Changing an antibody Fv against a PUA-like domain from Candidatus Pacearchaeota

The surface covered by this antibody is a largely greasy face of strands, starting at the target's first residues and edged by positively charged side chains. The target is the rRNA small subunit methyltransferase F RNA-binding PUA-like domain-containing protein from Candidatus Pacearchaeota. Every structure and every binding outcome here is computed; nothing was measured in a laboratory.

Target sequence: MTTHFKILGDNDRKELLKKLNEQFGITKVNGTLLTLGQDKVRLLTADISPDNLDLLGSIVHIEISGFYLLKIEKDGIRLSHDAVNILRGQITKNIINIDPEQELEWLKGHDVLLNKEQEAGYNNIKGFIVLKSDNELIGCGKLGNDGRIRNFVPKERRLKG

Starting antibody, heavy and light chains: VH: EVQLQQSGAELVRPGALVKLSCKASGFTITNSLAHWVKQRPEQGLEWIGWIIPQYNIPIYDPRFRGKASITADTSSNTAYLQLSSLTSEDAAVYYCATEVNDDETGEAYWGQGTTLTVSA VL: DIQMTQSPSSLFASLGGKVTITCKASQDVDNDVAWFQHKPGKGPRLLIHYASKLAPGIPSRFSGSGSGRDYSFSISNLEPEDIATYYCLQGLDLYTFGGGTKLEIK

Residues are numbered sequentially along each chain. In the starting model, the heavy chain covers target Phe5, Ile7 and Leu44 with nonpolar side chains, while both chains enclose target Met1. The light chain places acidic Asp30 near target Lys40 and Lys71. Each step below makes one or more changes to the parent sequence, meaning the best design so far.

1. What happens if heavy N101R, in CDR-H3, is combined with light D32T and A34G, both in CDR-L1? The trio is predicted to bind far worse, so the parent sequence stays. Heavy Asn101 had hydrogen-bonded to the backbone of target Ile7 and packed against that residue. Light Asp32 had hydrogen-bonded to target Thr2, which Ala34 also touched. With the changes, the model finds no placement it trusts. Arginine's bulk and charge may suit the Ile7 site poorly, but the three effects cannot be separated.

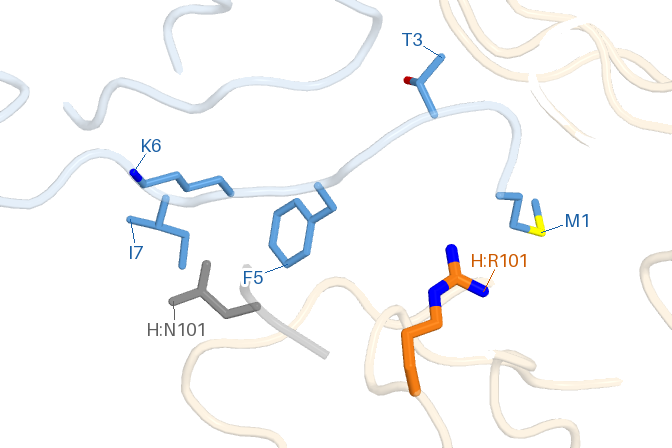
Heavy N101R laid onto the earlier design's pose, near target Met1, Thr3, Phe5, Lys6 and Ile7, with the old side chain gray, the new one orange and the target blue. Throughout, dashed lines are the polar contacts of just the one model drawn; only those that persist from model to model count as bonds in the text.

2. Does the heavy chain tolerate I57A in CDR-H2 together with N101Y and D102S in CDR-H3? Binding is predicted to be far worse, and the parent sequence is kept. Ile57 had covered target Leu44, Thr45 and Ala46; Asn101 had held Ile7; Asp102 had hydrogen-bonded to His4, paired backbone to backbone with Phe5 and rested on Lys6. No dependable pose remains to show what replaces them. Alanine offers less nonpolar surface than isoleucine, which probably does not help, though blame cannot be assigned to one change.

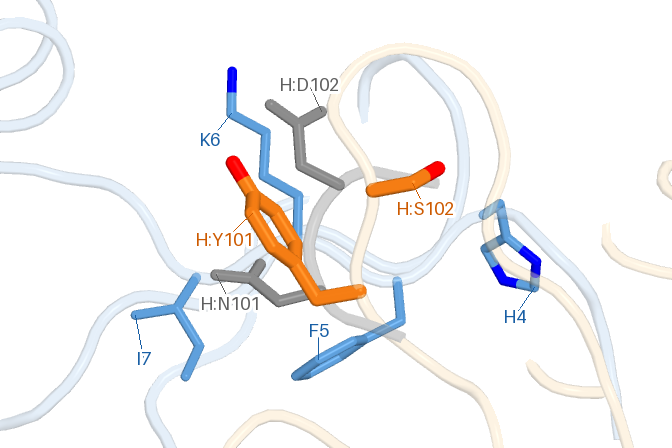
Heavy N101Y and D102S near target His4, Phe5, Lys6 and Ile7.

3. Can heavy L33Y (CDR-H1) and N101V (CDR-H3) work alongside light L89H and L92Y, both in CDR-L3? This foursome is predicted to weaken binding greatly, leaving the parent sequence as it was. Heavy Leu33 had packed on target Phe5, and light Leu89 on Met1 and Thr2. Light Leu92 had lain against Lys40, with its backbone hydrogen-bonded to Arg42. The modelled complex loses its confident arrangement. One plausible contributor is valine at heavy 101, whose side chain cannot make Asn101's hydrogen bond to Ile7.

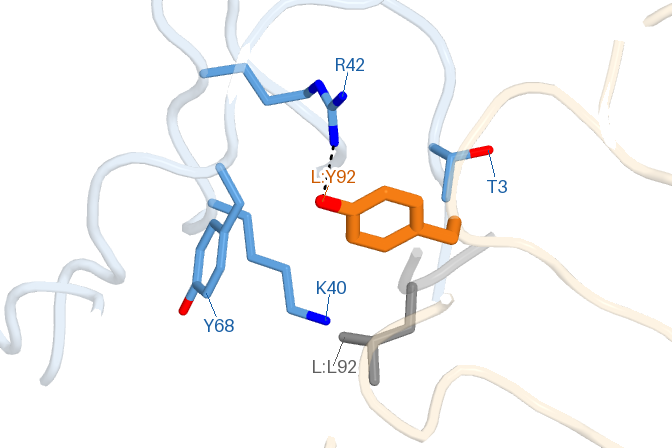
Light L92Y near target Thr3, Lys40, Arg42 and Tyr68.

4. What do heavy Y55F (CDR-H2), D102N and D103A (both CDR-H3) do in company with light G91K (CDR-L3)? Together they are predicted to bind far worse; the parent sequence is not replaced. Heavy Tyr55 had packed on target Thr32 and Leu44, and Asp102 had engaged His4, Phe5 and Lys6. Asp103 and light Gly91 had made only marginal contact. The new complex has no reliable pose. Light Lys91 would put a positive charge near target Arg42, a likely source of repulsion, but its share of the loss is unknown.

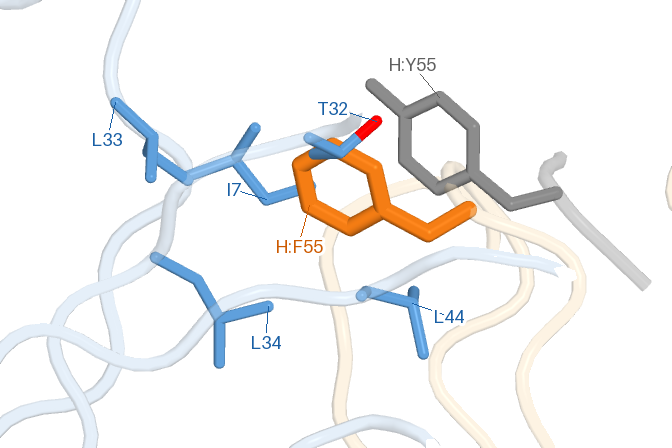
Heavy Y55F laid onto the earlier design's pose, near target Ile7, Thr32, Leu33, Leu34 and Leu44.

5. What does light G91N, in CDR-L3, do by itself? It is predicted to bind better, and it becomes the new parent sequence. Glycine had made only slight contact with target Thr2 and Arg42. Asparagine hydrogen-bonds to Thr2 and packs on it, while its backbone hydrogen-bonds to Arg42. Elsewhere, heavy Trp47 now reaches Met1 and heavy Asn101 adds Phe5, although heavy Ile57 and Ile59 lose Leu44 and Asp102 loses its hydrogen bond to His4. The gain probably owes something to the polar side chain that glycine lacks.

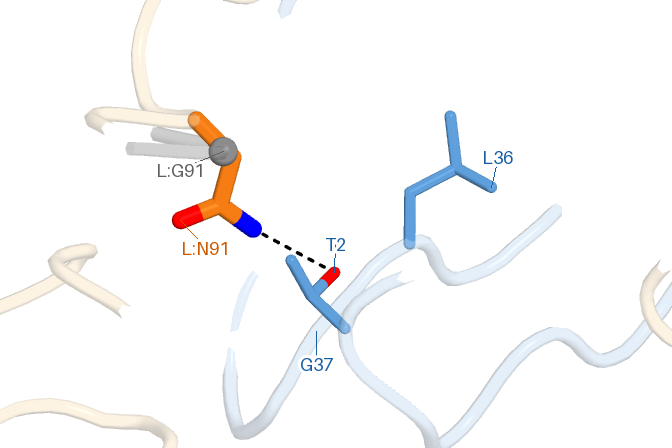
Light G91N near target Thr2, Leu36 and Gly37.

6. Could heavy N31K (CDR-H1), heavy N101L (CDR-H3) and light N91F (CDR-L3) improve on that? No: the combination is predicted to bind far worse, and the parent sequence stands. Heavy Asn31 had only grazed target Phe5 and Ile7, whereas Asn101 had packed on both and hydrogen-bonded to the Ile7 backbone. Light Asn91 had held Thr2. None of this survives in a trustworthy model. Leucine and phenylalanine cannot supply the lost side-chain hydrogen bonds, which may matter here.

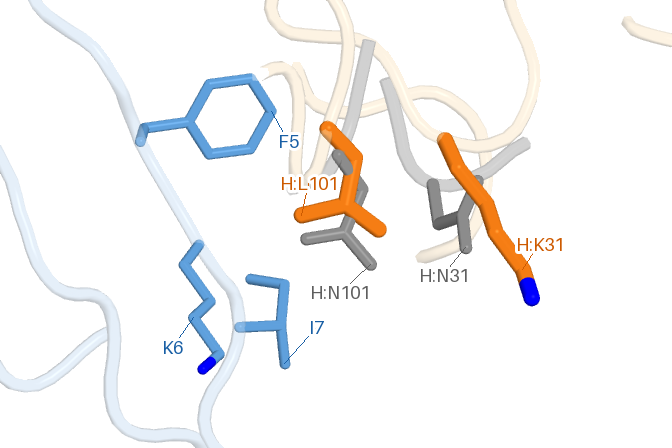
Heavy N101L and N31K near target Phe5, Lys6 and Ile7.

7. How do heavy N56G and I59V, both in CDR-H2, fare with light N91S and D93P, both in CDR-L3? The set is predicted to strengthen binding and is carried forward as the parent sequence. Heavy position 56 has no steady contact before or after, and Val59 still packs on target Ser65, as isoleucine did. Light Ser91 gives up the contacts with Thr2 but keeps its backbone hydrogen bond to Arg42. Pro93 gains one of the same kind, while Leu92 loses its own. Light Lys53 also gains a hydrogen bond to Gln38. These are mixed exchanges, and they do not show which change helps.

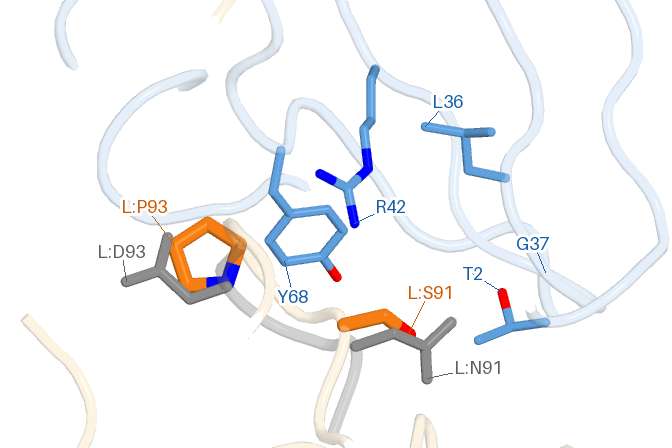
Light N91S and D93P near target Thr2, Leu36, Gly37, Arg42 and Tyr68.

8. What follows from heavy N31G (CDR-H1) and N101D (CDR-H3) with light P93D (CDR-L3), which restores the original aspartate? Binding is predicted to be far worse, so the parent sequence is retained. Heavy Asn101 had packed on target Phe5 and Ile7 and hydrogen-bonded to the Ile7 backbone; light Pro93 had a backbone hydrogen bond to Arg42. Heavy Asn31 had contributed little. The prediction no longer settles on one interface. Aspartate is close to asparagine in size, so its negative charge may be what fits badly at heavy 101, but this group cannot prove it.

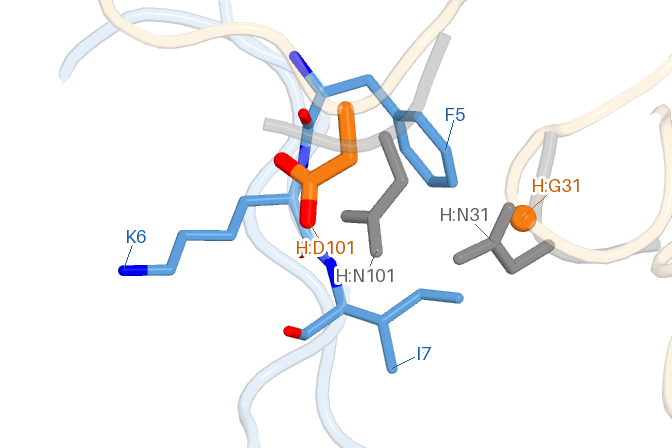
Heavy N101D and N31G laid onto the earlier design's pose, near target Phe5, Lys6 and Ile7.

9. Will heavy N31Y (CDR-H1) combine well with light D30E and D32Y (CDR-L1) and L89P (CDR-L3)? The four are predicted to weaken binding severely, and the parent sequence remains. Light Asp30 had formed salt bridges with target Lys40, Lys71 and Arg78, and Asp32 another with Lys40, despite both lying near acidic Asp39. Light Leu89 had packed on Met1. With the pose now uncertain, these contacts cannot be counted on. Tyrosine at light 32 removes a negative charge facing Lys40, a probable cost among several possible ones.

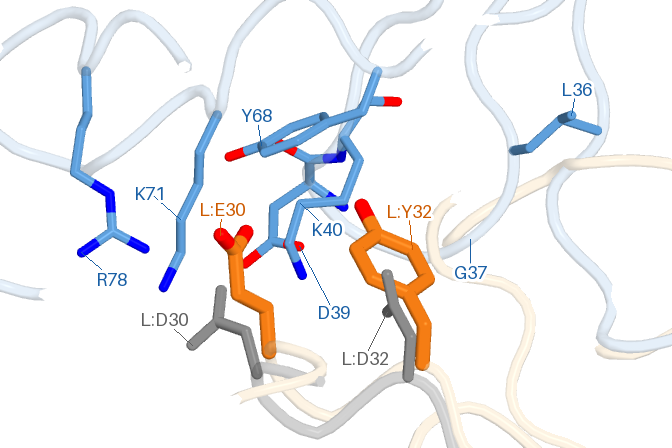
Light D30E and D32Y laid onto the earlier design's pose, near target Leu36, Gly37, Asp39, Lys40, Tyr68, Lys71 and Arg78.

10. What do three light-chain changes, Q27E in CDR-L1 with L92H and L94W in CDR-L3, do together? They are predicted to bind better and form the next parent sequence. Gln27 had no steady contact; Glu27 packs on target Pro154 and Lys155 and hydrogen-bonds to the Lys155 backbone, though it sits near like-charged Glu156. His92 keeps leucine's contacts with Lys40 and Tyr68. Leu94 had only brushed Arg42, while Trp94 covers Ile64, Gly66 and Phe67. The large aromatic surface of tryptophan is a likely contributor, but the step does not isolate it.

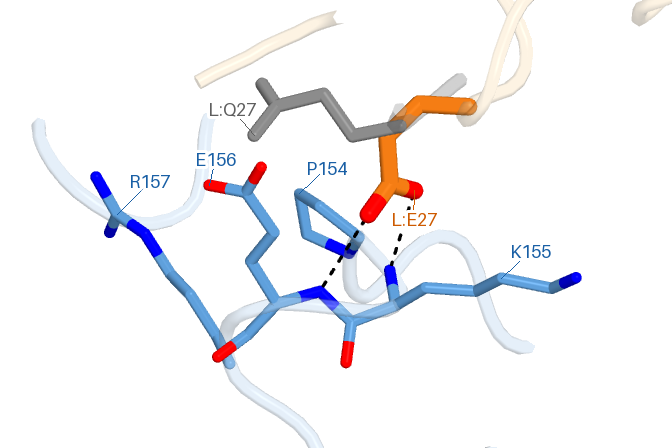
Light Q27E near target Pro154, Lys155, Glu156 and Arg157.

11. Can heavy Y55F (CDR-H2) and N101G (CDR-H3) be joined by light Y95L (CDR-L3)? The result is predicted to bind far worse, and the parent sequence is untouched. Heavy Tyr55 had packed on target Thr32 and Leu44, Asn101 had gripped Phe5 and Ile7, and light Tyr95 had packed on Met1. No credible pose shows their replacements at work. Glycine has no side chain with which to replace asparagine's contacts, a reasonable partial explanation.

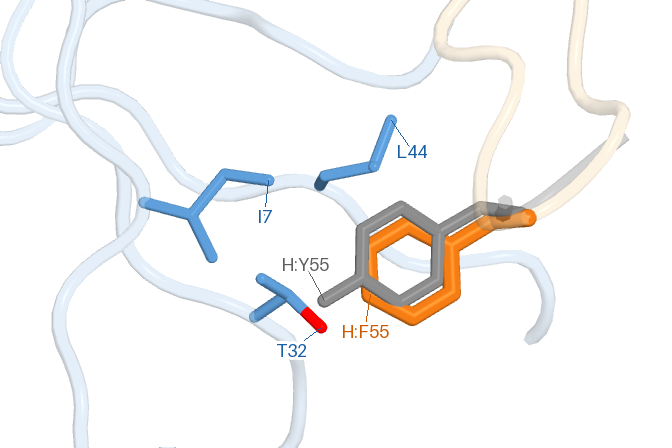
Heavy Y55F laid onto the earlier design's pose, near target Ile7, Thr32 and Leu44.

12. What is the effect of heavy G106L, a lone change in CDR-H3? It is predicted to bind far worse, so the parent sequence does not move. Gly106 had made only faint contact with target Thr3, so lost contacts do not explain the size of the drop. Here the change stands alone, and the fault lies with leucine at this position. Its added bulk may not fit where glycine did, yet the model gives no confident pose in which to check.

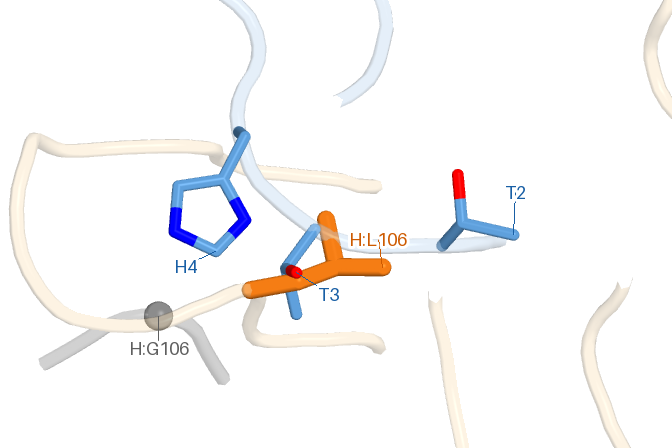
Heavy G106L laid onto the earlier design's pose, near target Thr2, Thr3 and His4.

13. How does the heavy chain respond to L33R in CDR-H1 with N101D and A108M in CDR-H3? Predicted binding becomes far worse; the parent sequence is kept. Leu33 had packed on target Phe5 and Leu36, Asn101 had held Phe5 and Ile7, and Ala108 had packed on Met1. The altered complex cannot be placed with confidence. Arginine brings a charge to a nonpolar neighborhood at position 33, which is probably unfavorable, though the other two changes may share the damage.

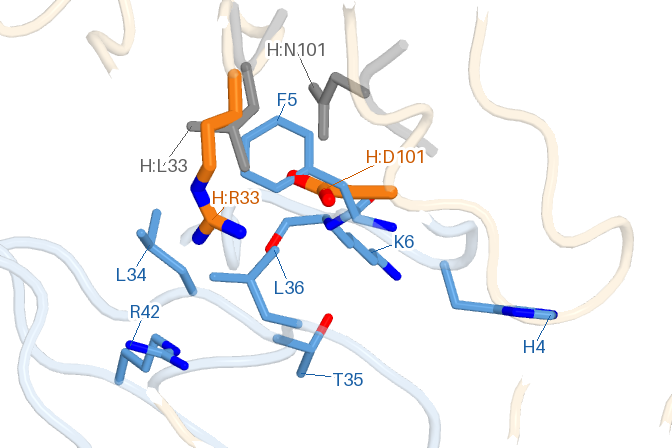
Heavy N101D and L33R laid onto the earlier design's pose, near target His4, Phe5, Lys6, Leu34, Thr35, Leu36 and Arg42.

14. What if light E27K, in CDR-L1, reverses the charge at that position? It is predicted to bind about equally well, and the parent sequence is not replaced. Glu27 had packed on target Pro154 and Lys155 and hydrogen-bonded to the Lys155 backbone, with Glu156 close by. Lys27 gives up those contacts and forms a salt bridge with Glu156 instead. The opposite charges plausibly compensate for what is lost.

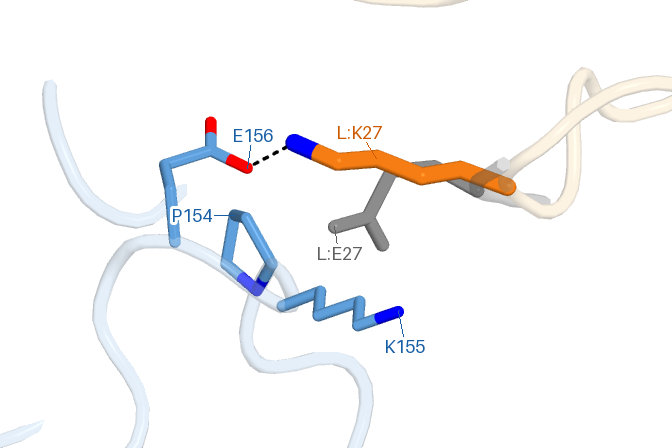
Light E27K near target Pro154, Lys155 and Glu156.

15. Do heavy S32Y (CDR-H1) and N101G (CDR-H3) succeed with light E27Q (CDR-L1), which restores the original glutamine? They are predicted to bind far worse, and the parent sequence holds. Heavy Ser32 had barely met target Phe5, but Asn101 had packed on Phe5 and Ile7 and hydrogen-bonded to the Ile7 backbone. Light Glu27 had engaged Pro154 and Lys155. The model again lacks a firm pose. Losing asparagine's side chain is a likely part of the problem, but not a proven one.

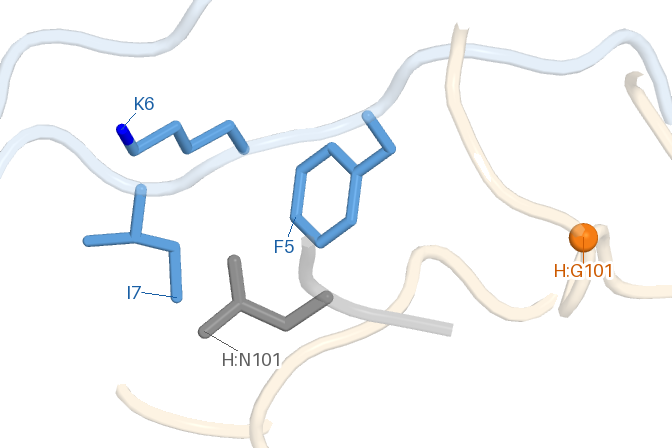
Heavy N101G laid onto the earlier design's pose, near target Phe5, Lys6 and Ile7.

The overall best is the sequence reached in step 10, predicted to bind far better than the starting antibody. It carries heavy N56G and I59V, and light Q27E, G91S, L92H, D93P and L94W.

Final antibody, heavy and light chains: VH: EVQLQQSGAELVRPGALVKLSCKASGFTITNSLAHWVKQRPEQGLEWIGWIIPQYGIPVYDPRFRGKASITADTSSNTAYLQLSSLTSEDAAVYYCATEVNDDETGEAYWGQGTTLTVSA VL: DIQMTQSPSSLFASLGGKVTITCKASEDVDNDVAWFQHKPGKGPRLLIHYASKLAPGIPSRFSGSGSGRDYSFSISNLEPEDIATYYCLQSHPWYTFGGGTKLEIK

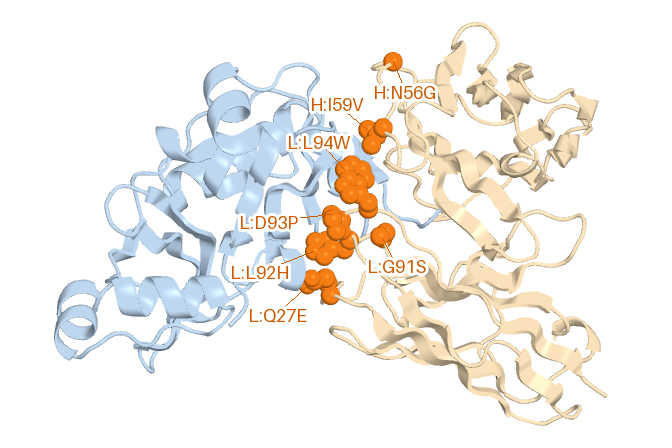
The whole final complex, with the target pale blue, the binder pale orange and the side chains that differ from the start shown as orange spheres.

What does this target want from a binder? The predictions favor a nonpolar heavy-chain surface over target Phe5, Leu34 and Leu44, supplied by Leu33, Ile52 and Tyr55, and a snug enclosure of Met1 by both chains, including heavy Ala108 and Trp110 and light Phe36, Leu89 and Tyr95. At heavy 101 they favor asparagine, small and polar: arginine, tyrosine, valine, leucine, aspartate and glycine all appear in failing groups, though never alone. Heavy Asp102 also looks worth keeping, on similarly shared evidence.

On the light chain, acidic residues at 30 and 32 suit target Lys40, with Asp30 also reaching Lys71 and Arg78. Position 91 favors a small polar residue: asparagine helps alone and serine is accepted in a successful group, while lysine and phenylalanine occur only in failing ones. Tryptophan at 94 offers broad contact with Ile64, Gly66 and Phe67, and histidine at 92 preserves leucine's contacts. Position 27 accepts either glutamate or lysine.

The clearest thing to avoid is leucine at heavy 106, which fails by itself. More tentatively, the predictions advise against charge at heavy 33 and against disturbing heavy 101 while testing anything else.